User: The target is an AMP-binding enzyme from Microbacteriaceae, possibly just one domain of it.

Target sequence: MERALASLPGCEACCAVALPDSKLGSIVAVVVEGDADALPTKAQMLGHLRAHLAPQFVPHRLYRAQLLPRTAGGKIRRAAVLDLVTAGEAVRL

Starting antibody Fv, numbered sequentially along each chain: VH: QVQLVQSGAEVRKPGASTKVSCKASGYSFTEHAIHWVRQAPGQGLEWMGIIVPFDGSATYAQKLQGRVTMTRDTSTSTVYMELSSLRSEDTAVYYCARTHEPEEGKKKVEDYWGQGTLVTVSS VL: QSVLTQPSSVSGTPGQRVTISCSGSSSNIGRANVNWYQQLPGTAPKLLIYGNNKRASGVPDRFSGSKSGTSASLAISGLQSEDEADYYCAAYDLSLRASVFGGGTKLTVL

Co-folded model of the target and the binder:
Amino acid sequence: MERALASLPGCEACCAVALPDSKLGSIVAVVVEGDADALPTKAQMLGHLRAHLAPQFVPHRLYRAQLLPRTAGGKIRRAAVLDLVTAGEAVRL
Amino acid sequence: QVQLVQSGAEVRKPGASTKVSCKASGYSFTEHAIHWVRQAPGQGLEWMGIIVPFDGSATYAQKLQGRVTMTRDTSTSTVYMELSSLRSEDTAVYYCARTHEPEEGKKKVEDYWGQGTLVTVSS
Amino acid sequence: QSVLTQPSSVSGTPGQRVTISCSGSSSNIGRANVNWYQQLPGTAPKLLIYGNNKRASGVPDRFSGSKSGTSASLAISGLQSEDEADYYCAAYDLSLRASVFGGGTKLTVL
């Protein structure tokens, strides 16, 4: 789902994380790096994802964050992105 | 109404442990993370850690790693913070808090704090 | 020793505009949103500003926040006696993987 969303212009930097959910046990959320004004709308993101993924692989939630944490080599650190979401530092779309 | 009610004040000796409770009501307990924050007398706020009540996972401030444990009991909607090997510098008011969770389109944004628990470490 | 730096005190008279600064780094304010908390004497902190510049529910519009680079500011216009409190900035620190607070600013209304 990261690769599918990253092909939408403006969403090139994104990261999938697993979050706990009381109904489903675990859900997948995707966090997109960017400001609200620079990103596609939630509807555009979901439309793009639904066009490229089977329904079971469409993320349950979308978030945005100003900056995704990275290693010195430039790779997005998934555990640090999860911490950021858990701490309430990402905006749920 | 969301409410976080903490256990009462405690006096402890150096080297002992303290366990502060925070009982949540008015919302779905397992769906929101709880932070612990302390404040020494006349000092500022210090973040201690965060617990996710759904699965009991927790992350702690690096300074407190190895001395702090956060747990929960979903049947009583209660989180606990335990601090061991107490020192005089651990004298503080300890707060639990459910902090805001930002969401586009949501109008009401607020946080909820417990009333605070004074823990005094004294010989 | 707080990770974020605030002045220890600020004062003003009723009706004035005052500002409280908060200085951080690229690992926190430069890369994460700033929140502001108000703590009235003898009470728990309360969220005042989130997302750098958005007011929490019930917060009067005379409170405003801003962020530039690695610094943030809380402004209070039309100062009132009930604004006398301690104010804390806070941000997530991406390097520490932890929330961090400023040292707090005591606002006195003269």
């Amino acid at each position: 789902m990261e690769r599918a969303l990253a092909s939408l212009p403006g969403c090139e930097a994104c990261c999938a994380v697993a979050l706990p959910d009381s109904k489903l046990g675990s859900i997948v959320a995707v966090v997109v790096e960017g400001d609200a004004d620079a990103l596609p709308t939630k509807a555009q993101m979901l439309g793009h994802l639904r066009a490229h993924l089977a329904p079971q692989f469409v993320p349950h939630r979308l978030y945005r964050a100003q900056l995704l944490p990275r290693t010195a080599g430039g790779k997005i650190r998934r555990a640090a992105v999860l911490d950021l979401v858990t701490a309430g530092e990402a905006v749920r779309l | 109404q969301v409410q976080l009610v903490q256990s009462g004040a405690e006096v402890r000796k150096p080297g002992a442990s303290t366990k502060v409770s925070c009982k949540a009501s008015g919302y779905s307990f397992t769906e929101h993370a709880i932070h612990w924050v302390r404040q020494a007398p006349g000092q500022g706020l210090e973040w201690m850690g965060i617990i996710v009540p759904f699965d009991g996972s927790a992350t702690y401030a690096q300074k407190l790693q190895g001395r702090v444990t956060m747990t929960r009991d979903t049947s009583t909607s209660t989180v606990y913070m335990e601090l061991s090997s107490l020192r005089s510098e651990d004298t503080a008011v300890y707060y639990c808090a459910r902090t805001h969770e930002p969401e586009e389109g949501k109008k009401k944004v607020e946080d909820y704090w417990g009333q605070g628990t004074l823990v005094t470490v004294s010989s | 020793q707080s990770v974020l730096t605030q002045p220890s005190s600020v004062s003003g008279t009723p009706g004035q505009r005052v500002t409280i600064s908060c200085s951080g780094s690229s690992s926190n304010i430069g890369r994460a949103n700033v929140n502001w908390y108000q703590q009235l004497p003898g009470t728990a902190p309360k969220l005042l500003i989130y997302g750098n510049n958005k007011r929490a529910s019930g917060v009067p519009d005379r409170f405003s926040g801003s962020k530039s680079g690695t610094s943030a500011s809380l402004a209070i216009s039309g100062l009132q006696s009930e604004d006398e409190a301690d104010y804390y900035c806070a941000a997530y620190d991406l390097s520490l993987r932890a929330s961090v607070f400023g040292g707090g600013t005591k606002l006195t209304v003269l």

Advisor: Every structure and binding outcome discussed here is a computational prediction, not a measurement.

User: What does light-chain R97V do, in CDR-L3?

Advisor: It is predicted to be harmless but no gain, so the starting design remains the template. Arg97 forms a salt bridge with target Asp83 and rests on Ala80, but lies near the similarly charged Arg77. Valine only touches Asp83, so the lost attraction and lost repulsion may cancel.

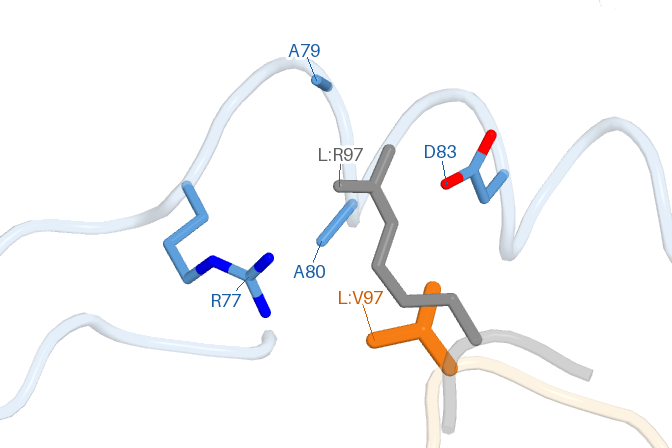
Light-chain R97V near target Arg77, Ala80 and Asp83, with the old side chain gray, the new one orange and target residues blue. Only one of the repeated predictions is pictured each time, with dashes for its possible hydrogen bonds; the text follows the consensus of the predictions, so the two can differ.

User: And heavy-chain E104F, in CDR-H3?

Advisor: The calculation strongly disfavors it. Glu104 pairs with target Arg64, lies against Leu93 and makes a backbone hydrogen bond with Arg92. With phenylalanine, no reliable complex emerges, suggesting that a bulky, uncharged ring cannot replace this acid.

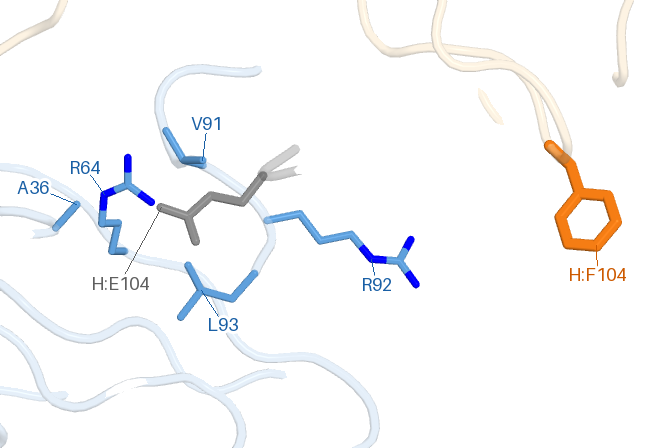
Heavy-chain E104F overlaid on the template's pose, near target Arg64, Arg92 and Leu93.

User: What about heavy-chain H100E, in the same loop?

Advisor: Predicted binding is essentially unchanged, and the template stays. Either residue only grazes target Gly88. Heavy-chain Glu101 gains contacts with target Tyr63 and Arg92, while packing on Val91 and Arg64 is lost, perhaps an even trade.

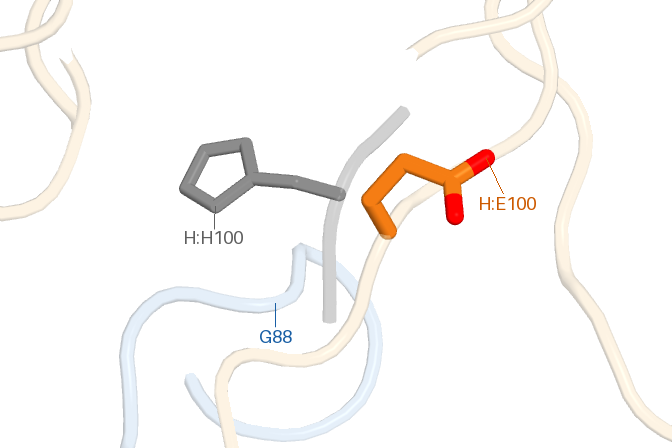
Heavy-chain H100E beside target Gly88.

User: How does light-chain Y92K fare, in CDR-L3?

Advisor: This variant is far less likely to bind, by the model. Tyr92 sits against target Ala87 and Glu89, whereas lysine leaves the binder without a dependable pose. A flexible, charged chain probably cannot supply the ring's broad packing surface.

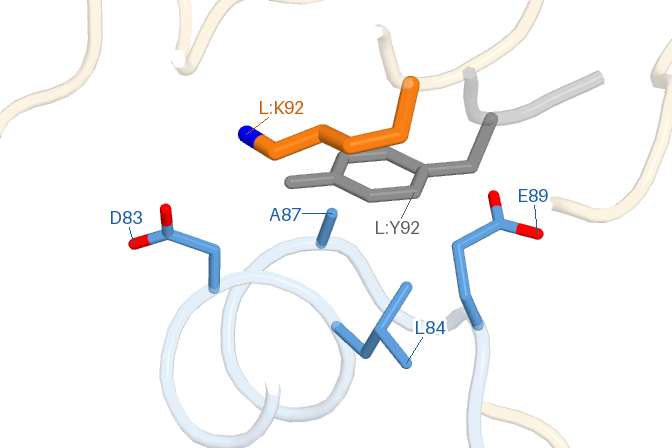
Light-chain Y92K near target Asp83, Leu84, Ala87 and Glu89.

User: And light-chain L94Q, two residues along?

Advisor: It is predicted to strengthen binding and becomes the template. Glutamine keeps leucine's contact with target Pro69, and its amide adds a hydrogen bond to the Arg70 backbone, which leucine's side chain cannot do.

The surroundings also adjust. Heavy-chain Thr99 now hydrogen-bonds to the target's Ala87 backbone, light-chain Asn35 to Glu89, and light-chain Asn52 to Gln66, while light-chain Tyr92 leaves Ala87 and Glu89. The benefit may be spread over these contacts.

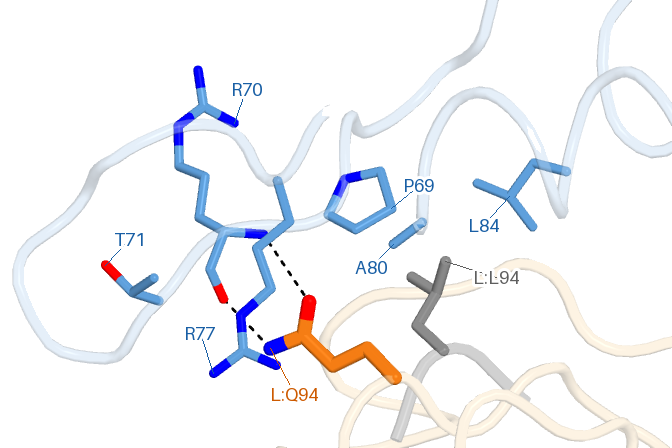
Light-chain L94Q near target Pro69, Arg70 and Arg77.

User: What happens with heavy-chain T99R, in CDR-H3?

Advisor: The calculation disfavors it, so Thr99 stays. Arginine keeps the bond to the target's Ala87 backbone and adds a salt bridge with Glu89, but loses threonine's packing on Ala87. Light-chain Asn35 also loses its bond to Glu89, so the new bridge may simply displace a useful partner.

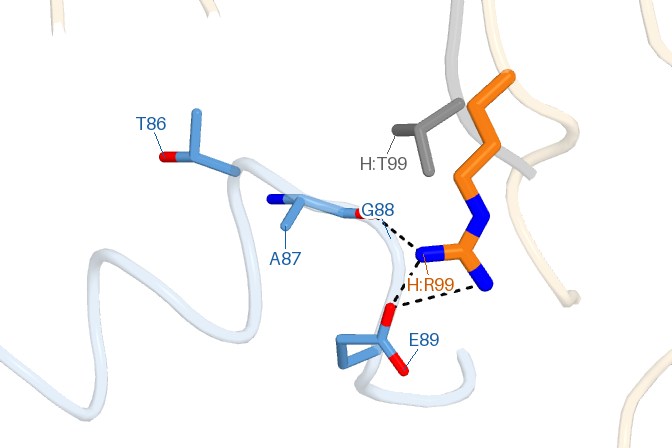
Heavy-chain T99R near target Ala87 and Glu89.

User: And heavy-chain P102E, further along that loop?

Advisor: This change is predicted to be helpful and joins the template. Both residues lie against target Val91 and form a backbone hydrogen bond with Arg92. The only addition is light-chain Lys54 approaching the like-charged target Arg64, so the contacts do not explain the gain.

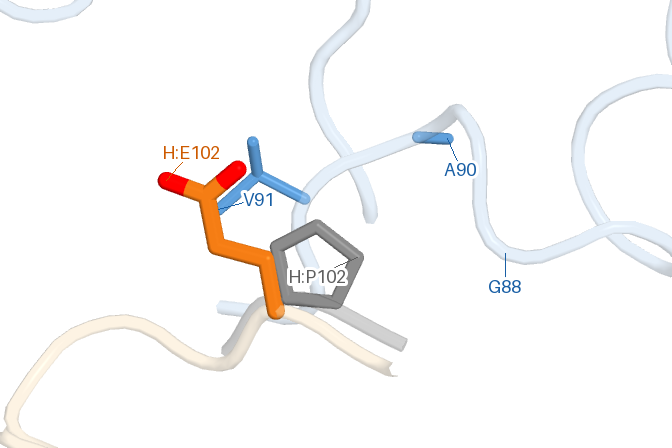
Heavy-chain P102E near target Gly88, Ala90 and Val91.

User: What does heavy-chain F54K do, in CDR-H2?

Advisor: It is predicted to weaken binding severely. Phe54 covers the target's Pro20, Asp21 and Ser22, but the lysine variant has no trustworthy placement. A long, positive side chain seems to suit this spot poorly, despite the nearby aspartate.

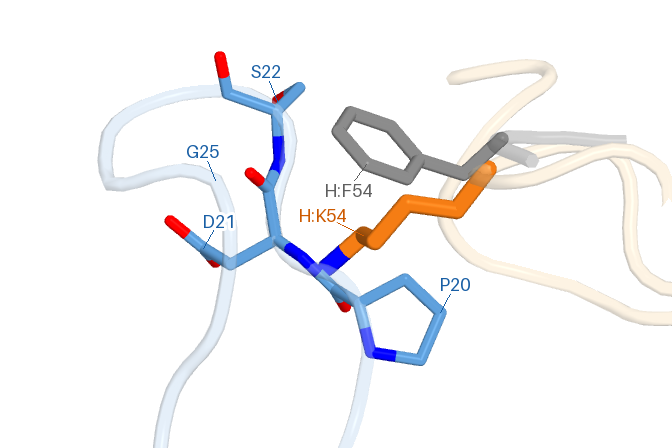
Heavy-chain F54K overlaid on the template's pose, near target Pro20, Asp21 and Ser22.

User: How about heavy-chain E103W, in CDR-H3?

Advisor: By the model, binding becomes much less likely. Glu103 lies along target Arg92, and with tryptophan the complex cannot be placed with confidence. The large ring may crowd this stretch, and it removes a negative charge beside an arginine.

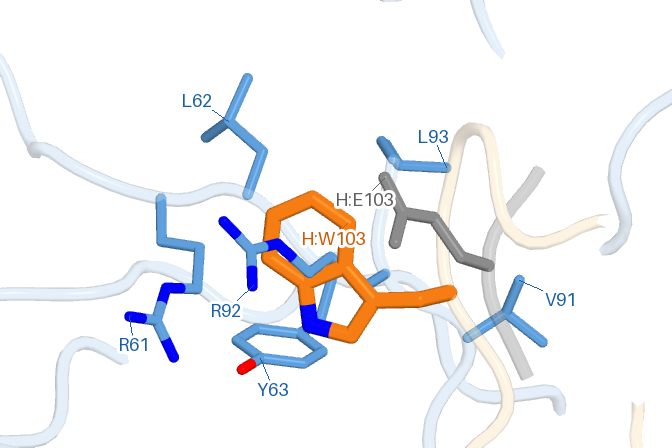
Heavy-chain E103W overlaid on the template's pose, near target Tyr63, Val91 and Arg92.

User: And heavy-chain E101Q, also in CDR-H3?

Advisor: The calculation favors it, and it is carried forward. Glu101 has no consistent target contact, whereas glutamine hydrogen-bonds to the backbone of target Ala90. Its amide can donate a hydrogen bond, unlike a carboxylate, which plausibly explains the gain. Heavy-chain Asp55 also settles against target Pro20.

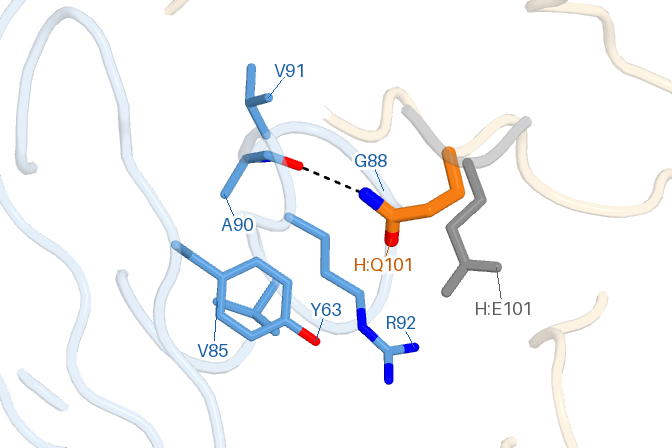
Heavy-chain E101Q near target Ala90, Val91 and Arg92.

User: What about light-chain N35V, in CDR-L1?

Advisor: That is predicted to be harmful, and the template stays. Asn35 hydrogen-bonds to target Glu89. Valine has no polar group to offer and hardly reaches the glutamate.

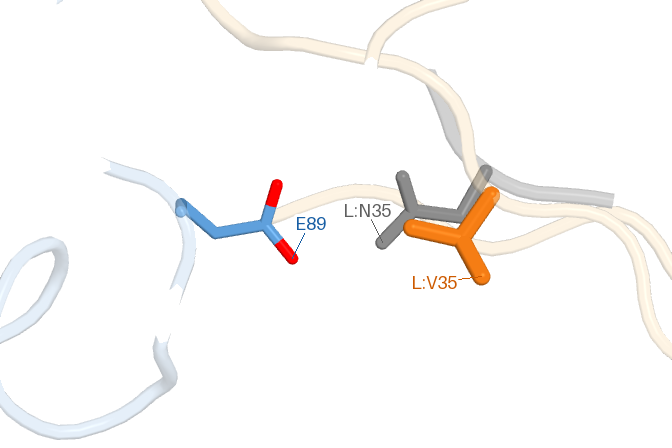
Light-chain N35V beside target Glu89.

User: And light-chain N35Y, at the same position?

Advisor: Predicted binding weakens, so Asn35 is kept. Tyrosine retains a hydrogen bond to target Glu89, packs against it and bonds to the Gly88 backbone, while light-chain Asn33 gains bonds to Glu89. However, packing is lost between heavy-chain Ile50 and target Ala87, heavy-chain Asp55 and Pro20, and light-chain Tyr92 and Ala80. The position seems to need a compact polar residue.

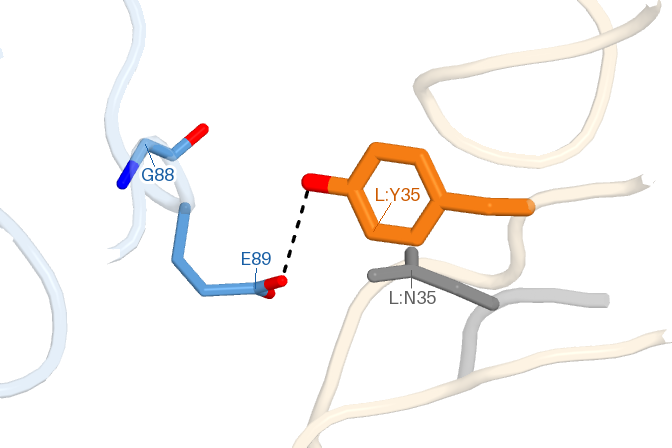
Light-chain N35Y near target Gly88 and Glu89.

User: What does heavy-chain F54A do, in CDR-H2?

Advisor: It makes binding more likely, by the model, and enters the template. Alanine still touches target Pro20 and Asp21 but gives up Ser22. Heavy-chain Thr30 now hydrogen-bonds to that serine, and heavy-chain Val52 meets Pro20. A small residue may let its neighbors close in, which suggests that lysine's problem is its length or charge, not the missing ring.

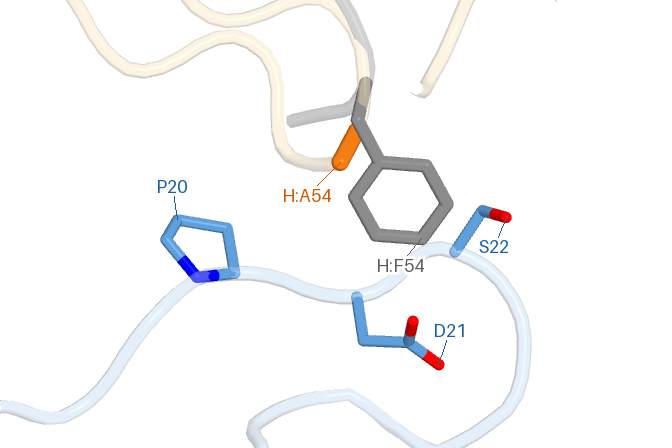
Heavy-chain F54A near target Pro20, Asp21 and Ser22.

User: And light-chain Y92S, in CDR-L3?

Advisor: The calculation disfavors it heavily, so tyrosine stays. In this template, Tyr92 lies across the target helix at Ala80, Asp83 and Leu84, and hydrogen-bonds to Asp83. Serine makes no lasting contact, the pose moves, and light-chain Gln94 loses its bond to target Arg70. Together with the lysine result, this points to the ring as an anchor.

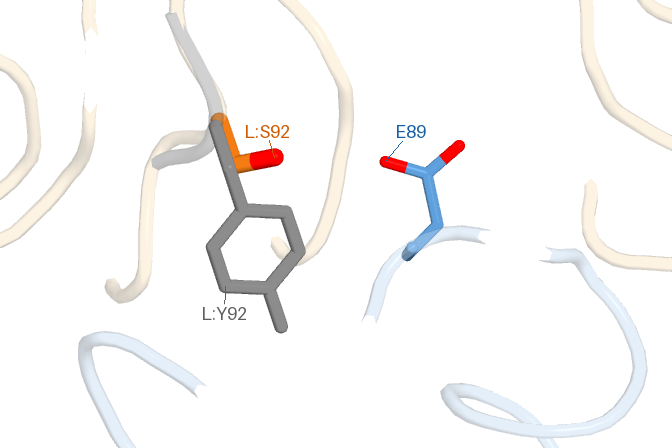
Light-chain Y92S near target Glu89, with the template overlaid on the variant's pose.

User: How does heavy-chain H100I fare, in CDR-H3?

Advisor: It is predicted to weaken binding and is not kept. His100 brushes target Ala87, Gly88 and Glu89, and isoleucine only Gly88. Such faint contacts explain little, though glutamate's earlier neutral result hints that polar residues suit this position better.

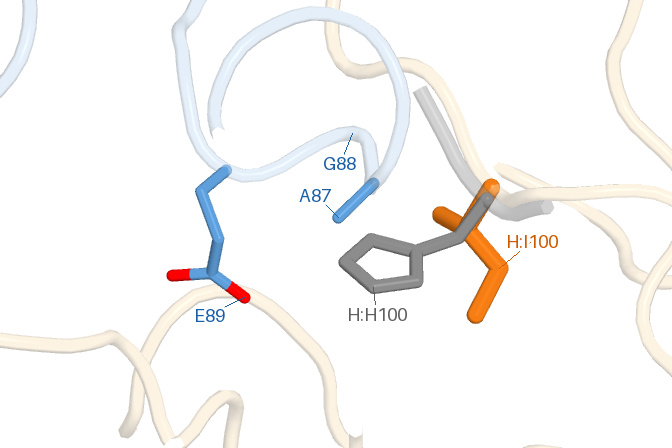
Heavy-chain H100I near target Ala87, Gly88 and Glu89.

User: And light-chain G30H, in CDR-L1?

Advisor: The prediction is about level, so the template stands. Glycine and histidine both make only glancing contact with target Leu67. Light-chain Asn33 gains a bond to the target's Glu89 backbone, without an evident benefit.

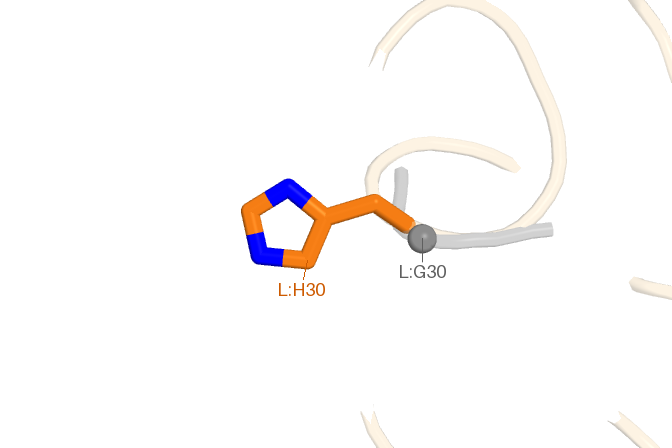
Light-chain G30H, with no target residue close enough to be drawn.

User: Which design comes out best overall?

Advisor: It combines light-chain L94Q with heavy-chain F54A+E101Q+P102E. The calculation favors it far above the start and models its interface with confidence.

Its sequence is: VH: QVQLVQSGAEVRKPGASTKVSCKASGYSFTEHAIHWVRQAPGQGLEWMGIIVPADGSATYAQKLQGRVTMTRDTSTSTVYMELSSLRSEDTAVYYCARTHQEEEGKKKVEDYWGQGTLVTVSS VL: QSVLTQPSSVSGTPGQRVTISCSGSSSNIGRANVNWYQQLPGTAPKLLIYGNNKRASGVPDRFSGSKSGTSASLAISGLQSEDEADYYCAAYDQSLRASVFGGGTKLTVL

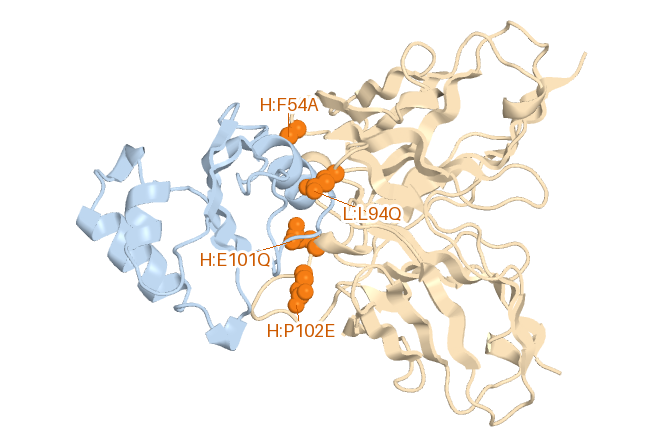
The final complex, with the target pale blue, the binder pale orange and side chains that differ from the start as orange spheres.

User: What does this target want from a binder?

Advisor: The predictions favor an acidic CDR-H3 along the target's C-terminal stretch. Heavy-chain Glu102 and Glu104 make backbone bonds with Arg92, Glu103 lies against it, and Glu104 pairs with Arg64. They also favor an aromatic anchor, light-chain Tyr92, on the helix at Ala80, Asp83 and Leu84.

Around these, neutral hydrogen-bonding side chains do well: heavy-chain Gln101 to the target's Ala90 backbone, light-chain Gln94 to the Arg70 backbone, and light-chain Asn35 to Glu89. Heavy-chain position 54 does best with a small residue against target Pro20 and Asp21.

The predictions argue against large aromatics at heavy-chain 103 and 104, lysine at heavy-chain 54, arginine at 99 and isoleucine at 100. In the light chain, they argue against giving up Tyr92 or making Asn35 hydrophobic or bulky. Added contacts tend not to help when established ones are lost in exchange.